Student: The target is a KilA-N DNA-binding domain-containing protein from Pseudomonadaceae, and its sequence is: MSTVDPITFAGTETLSLRQLDELNGLPKGTNFRWFKVCEADLVERVDYFLLPADEHQELIDRLKADGRIYPSTRHLLLLTRRGYQQLRQRSLS
The starting binder is an antibody Fv with a heavy chain (HC) and a light chain (LC), each numbered straight along its own sequence: VH: EVQLQQSGAELVRPGALVKLSCKASGFTFTKYIMHWVKQRPEQGLELIGWIVAKDGYTIYDPKFQDKASITADTSSNTAYLQLSSLTSEDTAVYYCARDGTKNNLYWGQGTTLTVSS VL: DIKMTQSPSSMSASLGESVTITCKASRDLLNEFSWYQQKPWKSPKTLIYYAKRLADGVPSRFSGSGSGQDYSLTISSLESDDTATYYCLQTYILLLTFGSGTKLELK

Computed backbone of the complex, before any changes:
């Protein structure tokens, strides 16, 4: 049984890399590696948000405390539904 | 260098249709969002809407839903704003702006549209 | 939907003075906030992004402050070249909202 507690950002429900890895039963870092392969095909603020630590440290600290992101997170990467769908399509190729 | 080159000024009659263009250079066109913004002296700056150049996905401010149509052509790296059923309220300067990485917008030079009988 | 309340709507000041323009948002913007300068017949020019970061080529007499819902632009040591209209902009959501503008004139 798995449940997902999405992260709302910019009026949009998103999932962190940790949430995506755990939802799919994948090792830590799997969705990050897929993101890096697909990044050129993704649109920032539509498919994903990259939130710099120096501007979002309070949010990052809260999400670490809640366990929704990895403790090692420095810059926060959040995927929208559209972004995850594109990531998944690329990973099946 | 990021550049957005907008089409020239337009003088048009009420009821007509106009298509304004914004040609992009100096960046990967398909990676970014292009905004269109209307400016009238007494109304300030108003967002019309935006487009994902890669696939044509668009969102409009509700005020412009029935007025504007935003498109993009990836073969020419050009975004377009089409305005229909023109009235004097459409007389304005129209800007395109690329939504930048790290929230830094890059603006075109603007296109003046005058709707006159 | 994010409302931006900018004040004052206009101001006059003398060369060498400092002025402060304020902008209040209807919600926490998490510093996704910018200040723009627009001179007559020109497109807007970025002054400050991420609430406090000075854009390339902008003189250091411009500074941004604030966080959350309340943001300010301070222009110190005013020069004649600073005659312009200043706008705040929220970039937290893609349906961008601009402040109403502050017209700055030098006496």
């Amino acid at each position: 049984m798995s449940t997902v507690d999405p992260i709302t950002f910019a009026g949009t429900e998103t999932l962190s890399l940790r949430q995506l890895d755990e939802l799919n039963g994948l090792p830590k870092g799997t969705n990050f590696r897929w993101f890096k392969v697909c990044e050129a095909d993704l649109v920032e603020r539509v498919d994903y948000f990259l939130l710099p630590a120096d501007e979002h440290q309070e949010l990052i600290d809260r999400l670490k405390a809640d366990g929704r992101i990895y403790p090692s997170t420095r810059h926060l990467l959040l995927l929208t539904r559209r972004g995850y769908q594109q990531l998944r399509q690329r990973s099946l190729s | 260098e990021v550049q957005l080159q907008q089409s020239g000024a337009e003088l048009v009659r009420p009821g007509a249709l106009v298509k304004l263009s914004c040609k992009a250079s100096g960046f990967t066109f398909t990676k970014y969002i292009m905004h269109w913004v209307k400016q009238r002296p007494e109304q300030g700056l108003e967002l019309i809407g935006w487009i994902v150049a890669k696939d044509g996905y668009t969102i409009y401010d509700p005020k412009f839903q029935d007025k504007a149509s935003i498109t993009a052509d990836t073969s020419s790296n050009t975004a377009y704003l089409q305005l229909s059923s023109l009235t004097s309220e459409d007389t304005a300067v129209y800007y395109c702006a690329r939504d930048g990485t790290k929230n830094n917008l890059y603006w075109g030079q603007g296109t003046t549209l005058t709707v006159s009988s | 939907d994010i409302k931006m309340t900018q004040s004052p709507s206009s101001m006059s000041a003398s060369l060498g003075e400092s002025v402060t323009i304020t902008c209040k948002a209807s919600r926490d913007l998490l510093n996704e906030f910018s200040w723009y300068q627009q001179k007559p017949w020109k497109s807007p020019k970025t002054l400050i992004y991420y609430a406090k970061r000075l854009a390339d080529g902008v003189p250091s007499r411009f500074s941004g402050s604030g966080s959350g819902q309340d943001y300010s632009l301070t222009i110190s040591s005013l020069e004649s070249d600073d005659t312009a209209t200043y706008y705040c902009l929220q970039t937290y959501i893609l349906l961008l909202t601009f402040g109403s503008g502050t017209k700055l004139e030098l006496k």

Tutor: Every structure here is a model, and every effect on binding is a prediction made by scoring modelled interfaces, not a measurement.

Student: The first trial is LC R53H. In the starting design, LC R53 forms salt bridges with target D54 and E55. Is the R53H variant a stronger binder?

Tutor: No, it is predicted to bind about as well, so the starting design remains the running best. The new H53 hydrogen-bonds to target E55 and rests against it, but loses D54. Probably the polar contact with E55 makes up for much of the lost charge pairing.

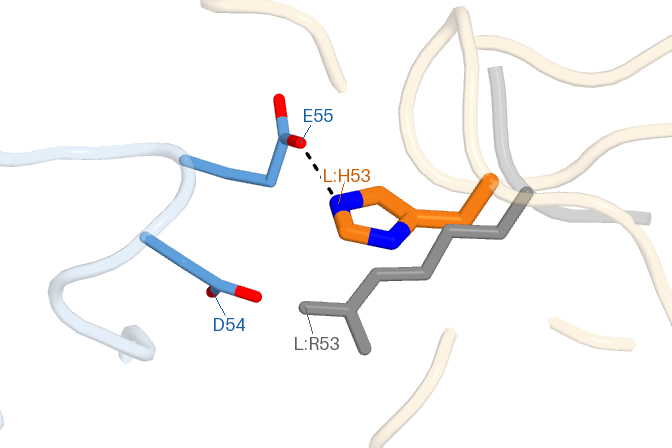
LC R53H, with the old side chain in gray, the new one in orange, and target residues D54 and E55 in blue. These views use one predicted model apiece and draw its polar contacts as dashes; some don't hold up in repeat predictions, and the text doesn't count them.

Student: The next trial joins two substitutions, HC T101N and LC R53I. HC T101 has only a slight contact with target E44, while LC R53 has its salt bridges to D54 and E55. Does the pair damage binding to the target?

Tutor: It doesn't; binding is predicted to be stable, and the running best is unchanged. N101 touches E44 as lightly as before, and I53 keeps just a faint contact with E55. An uncharged isoleucine cannot form a salt bridge, so perhaps those at position 53 contribute little, though the paired change leaves some doubt.

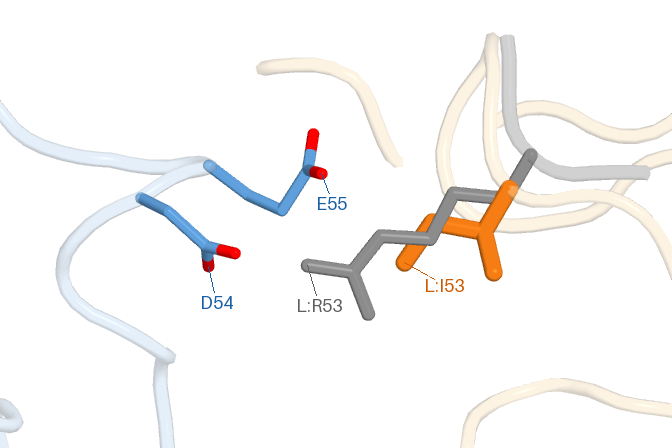
LC R53I, shown beside target residues D54 and E55.

Student: Now HC N103D alone. HC N103 has a marginal contact with target R45. If N103D were the only difference from the running best, would binding remain the same?

Tutor: Yes, it is expected to remain the same, and the running best stands. D103 has no lasting contact with the target in the model. Opposite charges could in principle attract here, but no salt bridge to R45 appears. Since N103 was doing little, there was probably little to lose.

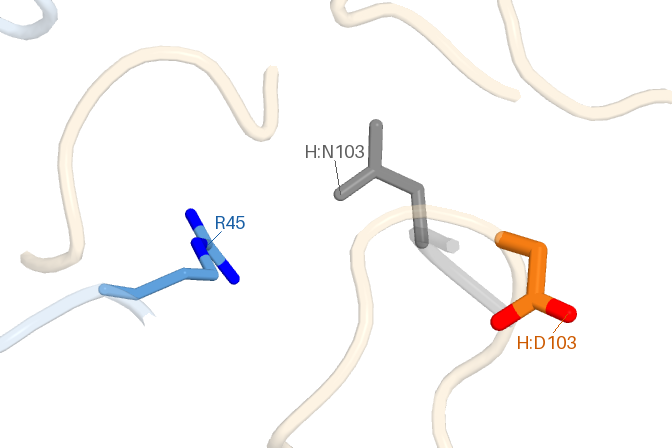
HC N103D, shown with target residue R45.

Student: Then LC T91A. LC T91 hydrogen-bonds to target R45 through its own backbone. Would you call the T91A variant a gain or a loss for binding?

Tutor: Seemingly neither; the prediction is a wash, and the running best stays. A91 makes the same backbone hydrogen bond to R45. That bond doesn't depend on the side chain, which likely explains why trimming threonine to alanine matters so little.

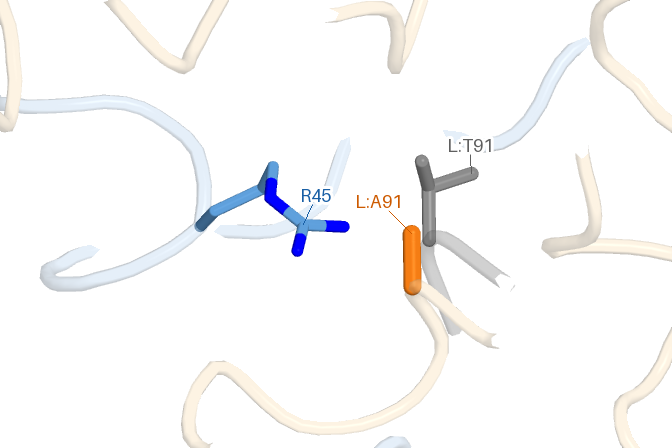
LC T91A, shown with target residue R45.

Student: Next is LC E32Y. LC E32 hydrogen-bonds to target H56. Does E32Y reduce the binder's affinity for the target?

Tutor: No, affinity is predicted to increase, and LC Y32 is carried forward in a new running best. Y32 keeps the hydrogen bond to H56 and adds contact with target F9. The likely reason is that tyrosine brings an aromatic ring to an aromatic neighbour while remaining able to hydrogen-bond. In the same model, the unchanged HC Y57 also comes to rest against target V46 and R82.

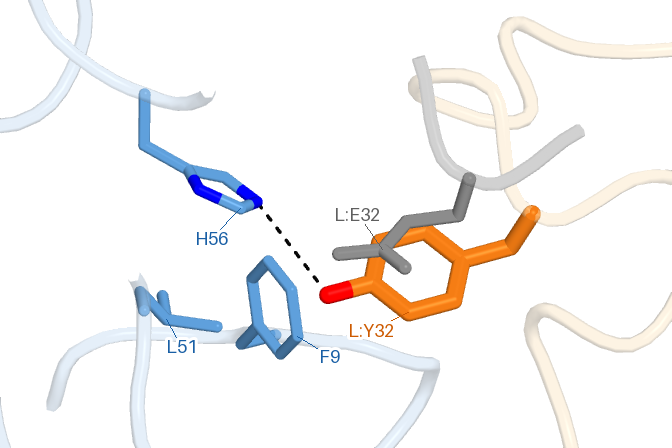
LC E32Y, shown with target residues F9, L51 and H56.

Student: On that design, the next trial combines HC Y57F with LC Y92S. HC Y57 lies against target V46 and R82. LC Y92 covers target F9 and A10 and hydrogen-bonds to A10's backbone. Is this double variant a stronger binder?

Tutor: No, it's predicted to be a far weaker binder, so neither substitution is kept. The model gives no trustworthy placement for the variant, so its new contacts can't be read. Serine is much smaller than tyrosine and has no ring to cover F9, which may matter, but the trial cannot divide the blame between the two positions.

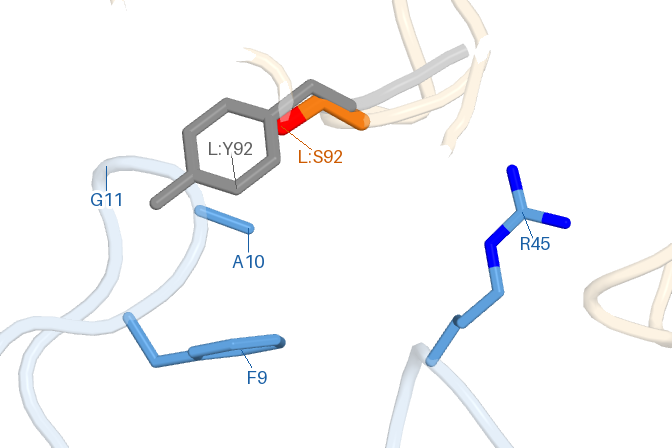
LC Y92S, shown with target residues F9, A10, G11 and R45.

Student: Another pair: HC I33N and LC Y32L. HC I33 sits against target V43 and V46, and LC Y32 has its contact with F9 and its hydrogen bond to H56. Do these substitutions damage binding?

Tutor: They do; binding is predicted to suffer badly, and the running best stays. Again the variant has no reliable modelled placement. Polar asparagine is a poor match for two valines, and leucine can't supply tyrosine's hydrogen bond. Either could contribute, but the effects aren't separated.

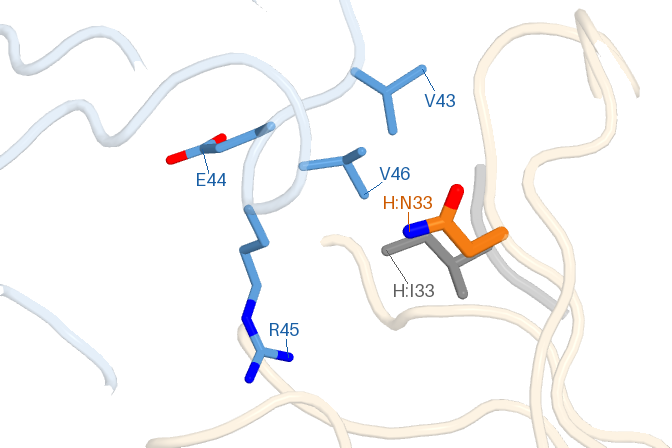
HC I33N, laid onto the earlier design's pose, with target residues V43, E44, R45 and V46.

Student: Now LC L30G by itself. LC L30 makes a hydrophobic contact with target F9. If L30G were the only difference from the running best, would binding remain the same?

Tutor: No, it is predicted to decrease, so L30 stays. G30 has no steady contact with the target. Glycine has no side chain to cover F9, which is probably the main cost. Elsewhere, HC K31 loses its hydrogen bond to the backbone of target E39, while HC T101 gains contact with E44.

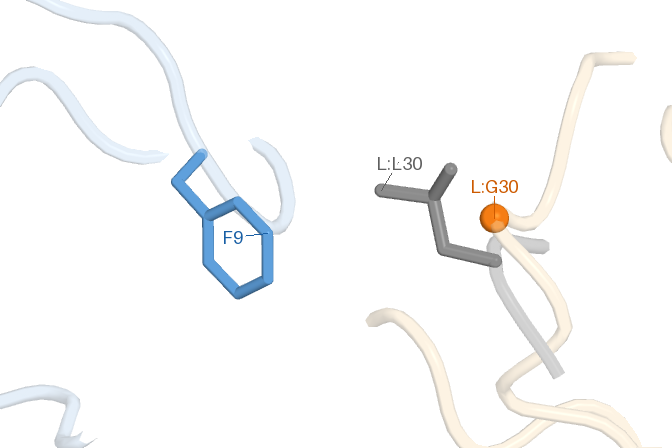
LC L30G, shown with target residue F9.

Student: Next, HC K54R. HC K54 hydrogen-bonds to the backbone of target D41. In your view, is the K54R variant a gain or a loss for binding?

Tutor: Seemingly neither; predicted binding is level, and K54 stays in the running best. R54 lies against D41 instead of making that hydrogen bond, and comes near target R90, which is also positive. The positive charge is kept, and any benefit of contact with acidic D41 may be offset by repulsion from R90.

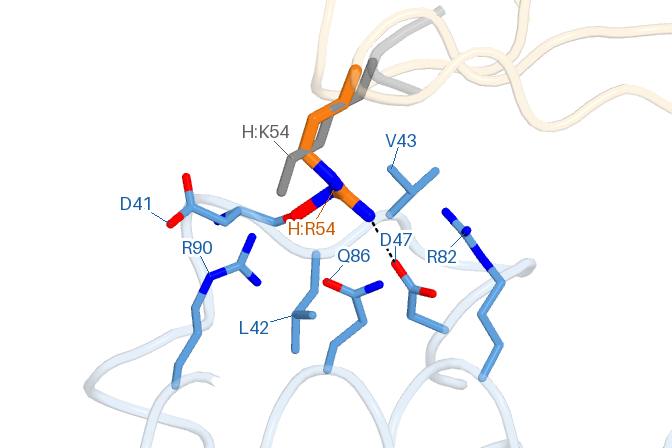
HC K54R, shown with target residues D41, L42, V43, D47, R82, Q86 and R90.

Student: HC N103D returns, this time with LC Y92E. In the current design HC N103 hydrogen-bonds to target R45, and LC Y92 still holds F9 and the backbone of A10. Does the pair reduce affinity for the target?

Tutor: Yes, affinity is predicted to decrease, and the running best is unchanged. D103 has only a glancing contact with R45. E92 still meets A10 but loses F9 and the hydrogen bond. LC Y32's bond to H56 and LC I93's contact with A10 disappear too, despite new contacts from HC K31 to A40 and a salt bridge from HC K102 to E44. A charged, ringless side chain suits F9 poorly, so suspicion falls on Y92E. Still, N103D was neutral in an earlier design, not this one, so that isn't proof.

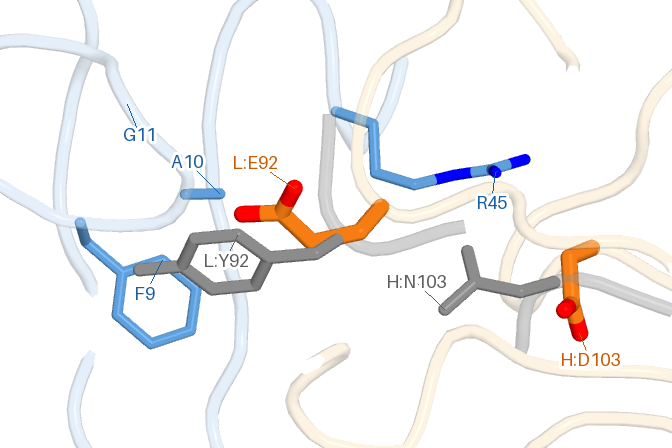
LC Y92E and HC N103D, shown with target residues F9, A10, G11 and R45.

Student: Position 91 comes up again, with LC T91I. LC T91 still makes its backbone hydrogen bond to target R45. Is the T91I variant a stronger binder?

Tutor: No, it's predicted to bind about as well, and T91 stays. I91 keeps the backbone bond, while LC Y32 gains contact with H56. As with alanine, the side chain seems to matter little so long as the backbone contact survives.

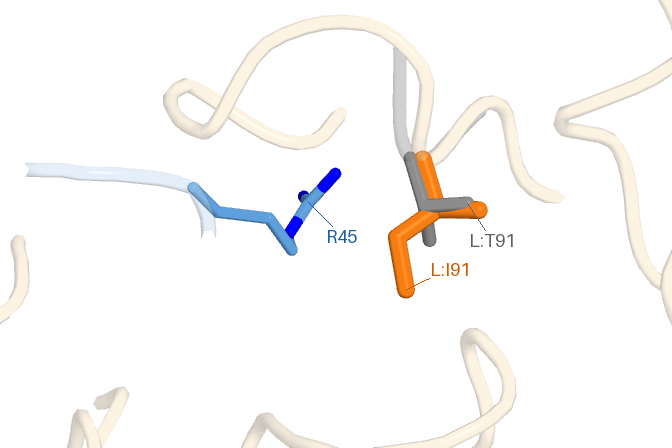
LC T91I, shown with target residue R45.

Student: Now LC Y92M, with nothing else changed. LC Y92 touches target F9 and A10 and hydrogen-bonds to A10's backbone. Does Y92M damage binding?

Tutor: It does; binding is predicted to weaken, so Y92 stays. M92 still touches A10, but its contact with F9 and the hydrogen bond are gone. Methionine is hydrophobic, yet it has neither the ring nor the hydroxyl of tyrosine, which is a plausible reason. Other contacts go as well: HC K54 with the D41 backbone, LC Y32 with H56, and LC I93 with A10.

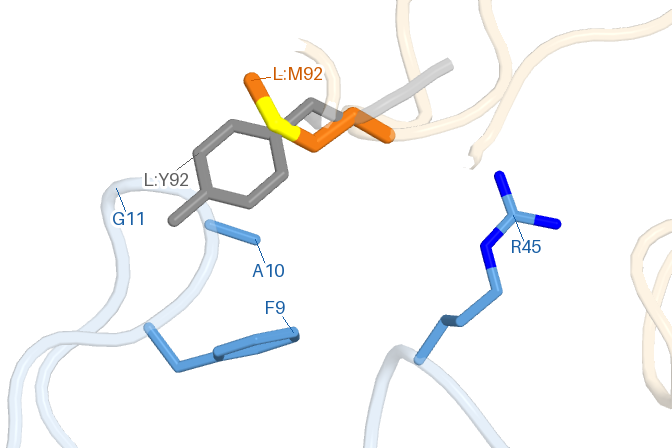
LC Y92M, shown with target residues F9, A10, G11 and R45.

Student: Next is HC N103Y. HC N103 hydrogen-bonds to target R45. If N103Y were the only difference from the running best, would binding remain the same?

Tutor: No, it is predicted to increase, and HC Y103 joins LC Y32 in a new running best. Y103 lies against R45 in place of the hydrogen bond, and HC D99 now rests against R45 as well. Aromatic rings often pair well with arginine, so the larger contact may be worth more than asparagine's single bond.

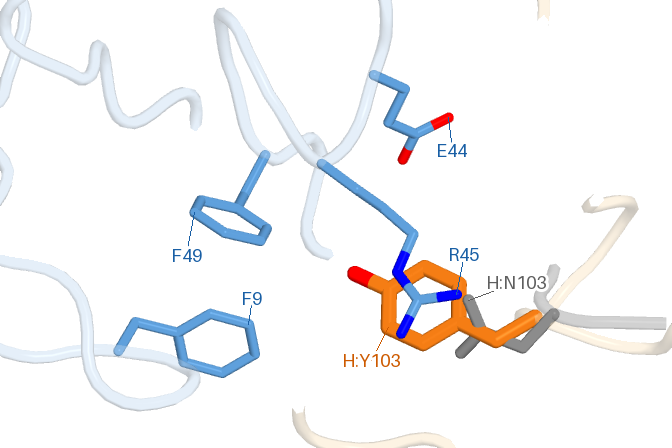
HC N103Y, shown with target residues F9, E44, R45 and F49.

Student: The same position is then changed again, with HC Y103M. HC Y103 now covers target R45. Would Y103M be a gain or a loss for binding?

Tutor: Seemingly a loss, by the prediction, so Y103 stays. M103 only grazes R45, and HC D99 loses its packing there. HC K102 also loses a salt bridge with target E55, although LC R53 gains one with D54. Methionine has no aromatic ring to offer arginine, which fits the result at this position.

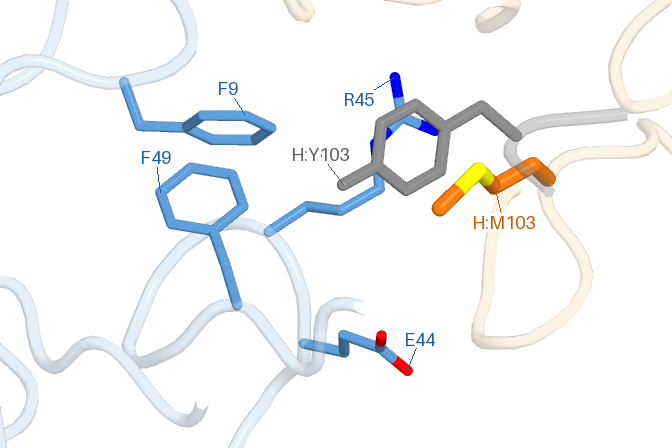
HC Y103M, shown with target residues F9, E44, R45 and F49.

Student: HC K54R is now tried again, together with LC Y50F. HC K54 hydrogen-bonds to target Q86 and the backbone of D41, with positive R82 nearby. LC Y50 lies against target E55. Does the pair reduce affinity?

Tutor: No, affinity is predicted to increase, and both substitutions enter the new running best. R54 keeps the bond to the D41 backbone and also packs against D41, though it loses Q86 and sits near R90. F50 covers E55 much as Y50 did. The contacts don't clearly explain the gain. K54R was neutral alone in an earlier design, but Y50F hasn't been tested alone, so the credit stays with the pair.

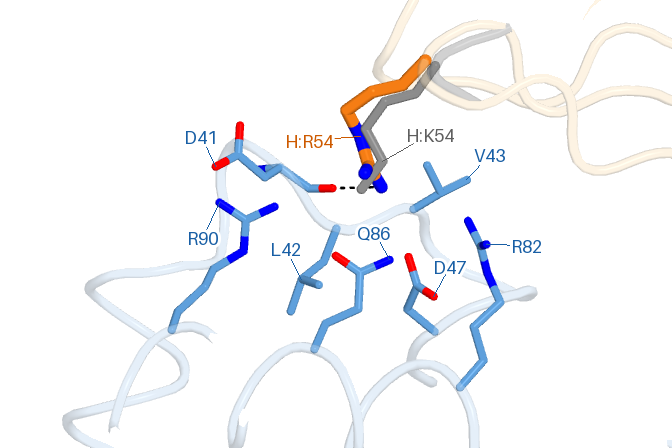
HC K54R, shown with target residues D41, L42, V43, D47, R82, Q86 and R90.

Student: The next pair is HC R54T and HC Y57I. HC R54 contacts target D41 and its backbone, and HC Y57 rests on V46 and R82. Is this variant a stronger binder?

Tutor: No, it's predicted to be weaker, and the running best stands. T54 has just a light contact with R82, and I57 keeps R82 but loses V46. Threonine is short and uncharged, so losing the hold on D41 is a likely cost, but the two changes can't be told apart.

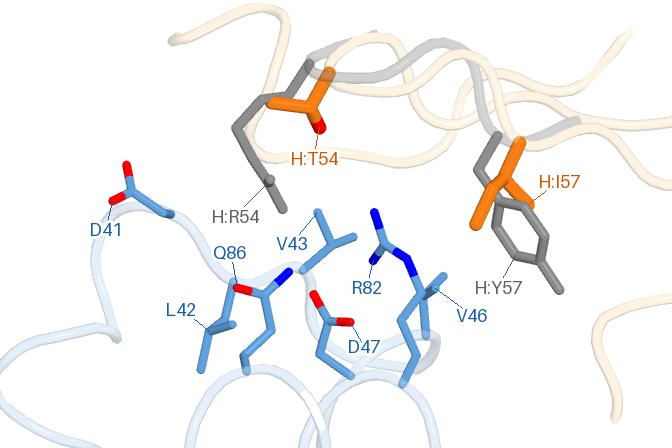
HC R54T and HC Y57I, shown with target residues D41, L42, V43, V46, D47, R82 and Q86.

Student: Position 57 again: HC Y57D, joined by LC L94F. HC Y57 still touches target V46 and R82, and LC L94 touches target R45. Do these substitutions damage binding?

Tutor: They do; the predicted loss is large, and neither is kept. D57 gains a salt bridge with R82 but loses V46, while F94 has only slight contact with T12 and R45. HC R54 and HC D99 also lose packing, on D41 and R45, though HC I33 gains contact with R45. A charged aspartate is a poor partner for V46, which may contribute, but the new salt bridge clearly doesn't rescue the pair.

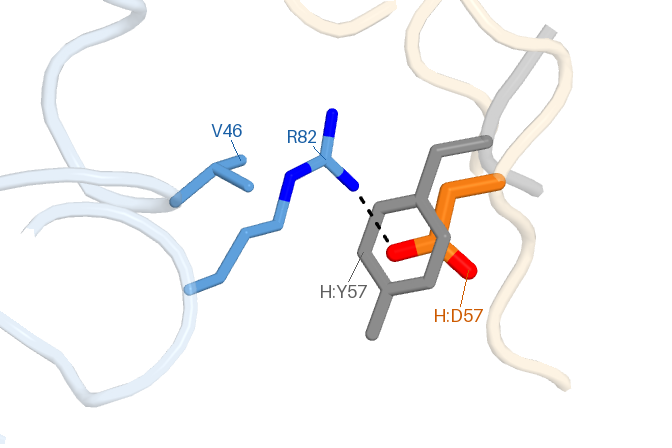
HC Y57D, shown with target residues V46 and R82.

Student: Now LC F50I alone. LC F50 covers target E55. If F50I were the only difference from the running best, would binding remain the same?

Tutor: No, it is predicted to decrease sharply, so F50 stays. I50 has only a faint contact with E55, and HC R54 loses its packing on D41, while LC Y32 gains contact with H56. Isoleucine is smaller than phenylalanine and has no ring, so it probably covers this spot less well.

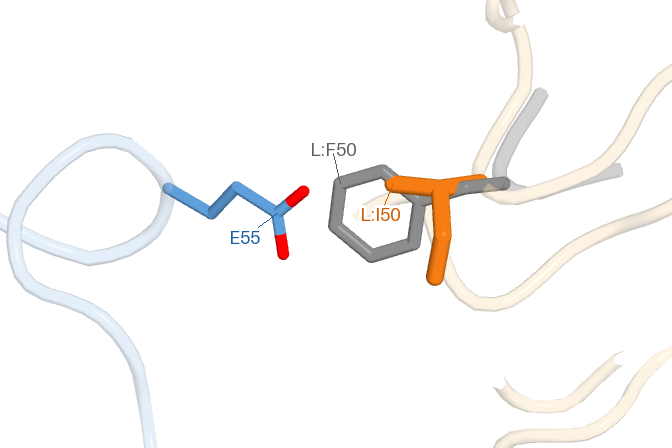
LC F50I, shown with target residue E55.

Student: That was the last trial. Which design comes out on top?

Tutor: The running best after the HC K54R and LC Y50F trial. It carries four substitutions, LC E32Y, HC N103Y, HC K54R and LC Y50F, and is predicted to bind far better than the start, with moderate confidence in its modelled interface. Its sequence is: VH: EVQLQQSGAELVRPGALVKLSCKASGFTFTKYIMHWVKQRPEQGLELIGWIVARDGYTIYDPKFQDKASITADTSSNTAYLQLSSLTSEDTAVYYCARDGTKYNLYWGQGTTLTVSS VL: DIKMTQSPSSMSASLGESVTITCKASRDLLNYFSWYQQKPWKSPKTLIYFAKRLADGVPSRFSGSGSGQDYSLTISSLESDDTATYYCLQTYILLLTFGSGTKLELK

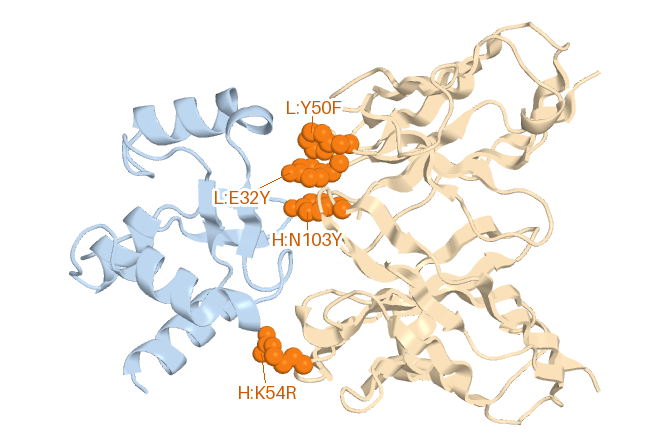
The whole final complex, with the target in pale blue, the binder in pale orange, and the side chains that differ from the start as orange spheres.

Student: So what does this target want from a binder?

Tutor: The predictions favor aromatic side chains at several places. Around target F9 and A10, they favor tyrosine at LC 92, where serine, glutamate and methionine all fare worse, though only methionine was tested alone. LC Y32 and a hydrophobic residue at LC 30 complete that patch. Against target R45, tyrosine at HC 103 is preferred to asparagine or methionine, alongside the acidic HC D99, which was never varied. Over target E55, an aromatic residue at LC 50 looks important.

Target V43 and V46 call for hydrophobic cover from HC I33, W50 and V52, with HC Y57 reaching both V46 and R82. Replacements at 33 and 57 did poorly, but always in company, so those lessons are tentative. A long, positive side chain at HC 54 suits D41; lysine and arginine look similar there, and the loss with threonine came alongside another change.

LC 91 and LC 53 appear tolerant: the first works through its backbone, and the second survived losing its charge. What the predictions advise against is shrinking LC 30, giving up the rings at LC 50, LC 92 or HC 103, or counting on a new salt bridge to make up for lost hydrophobic contact.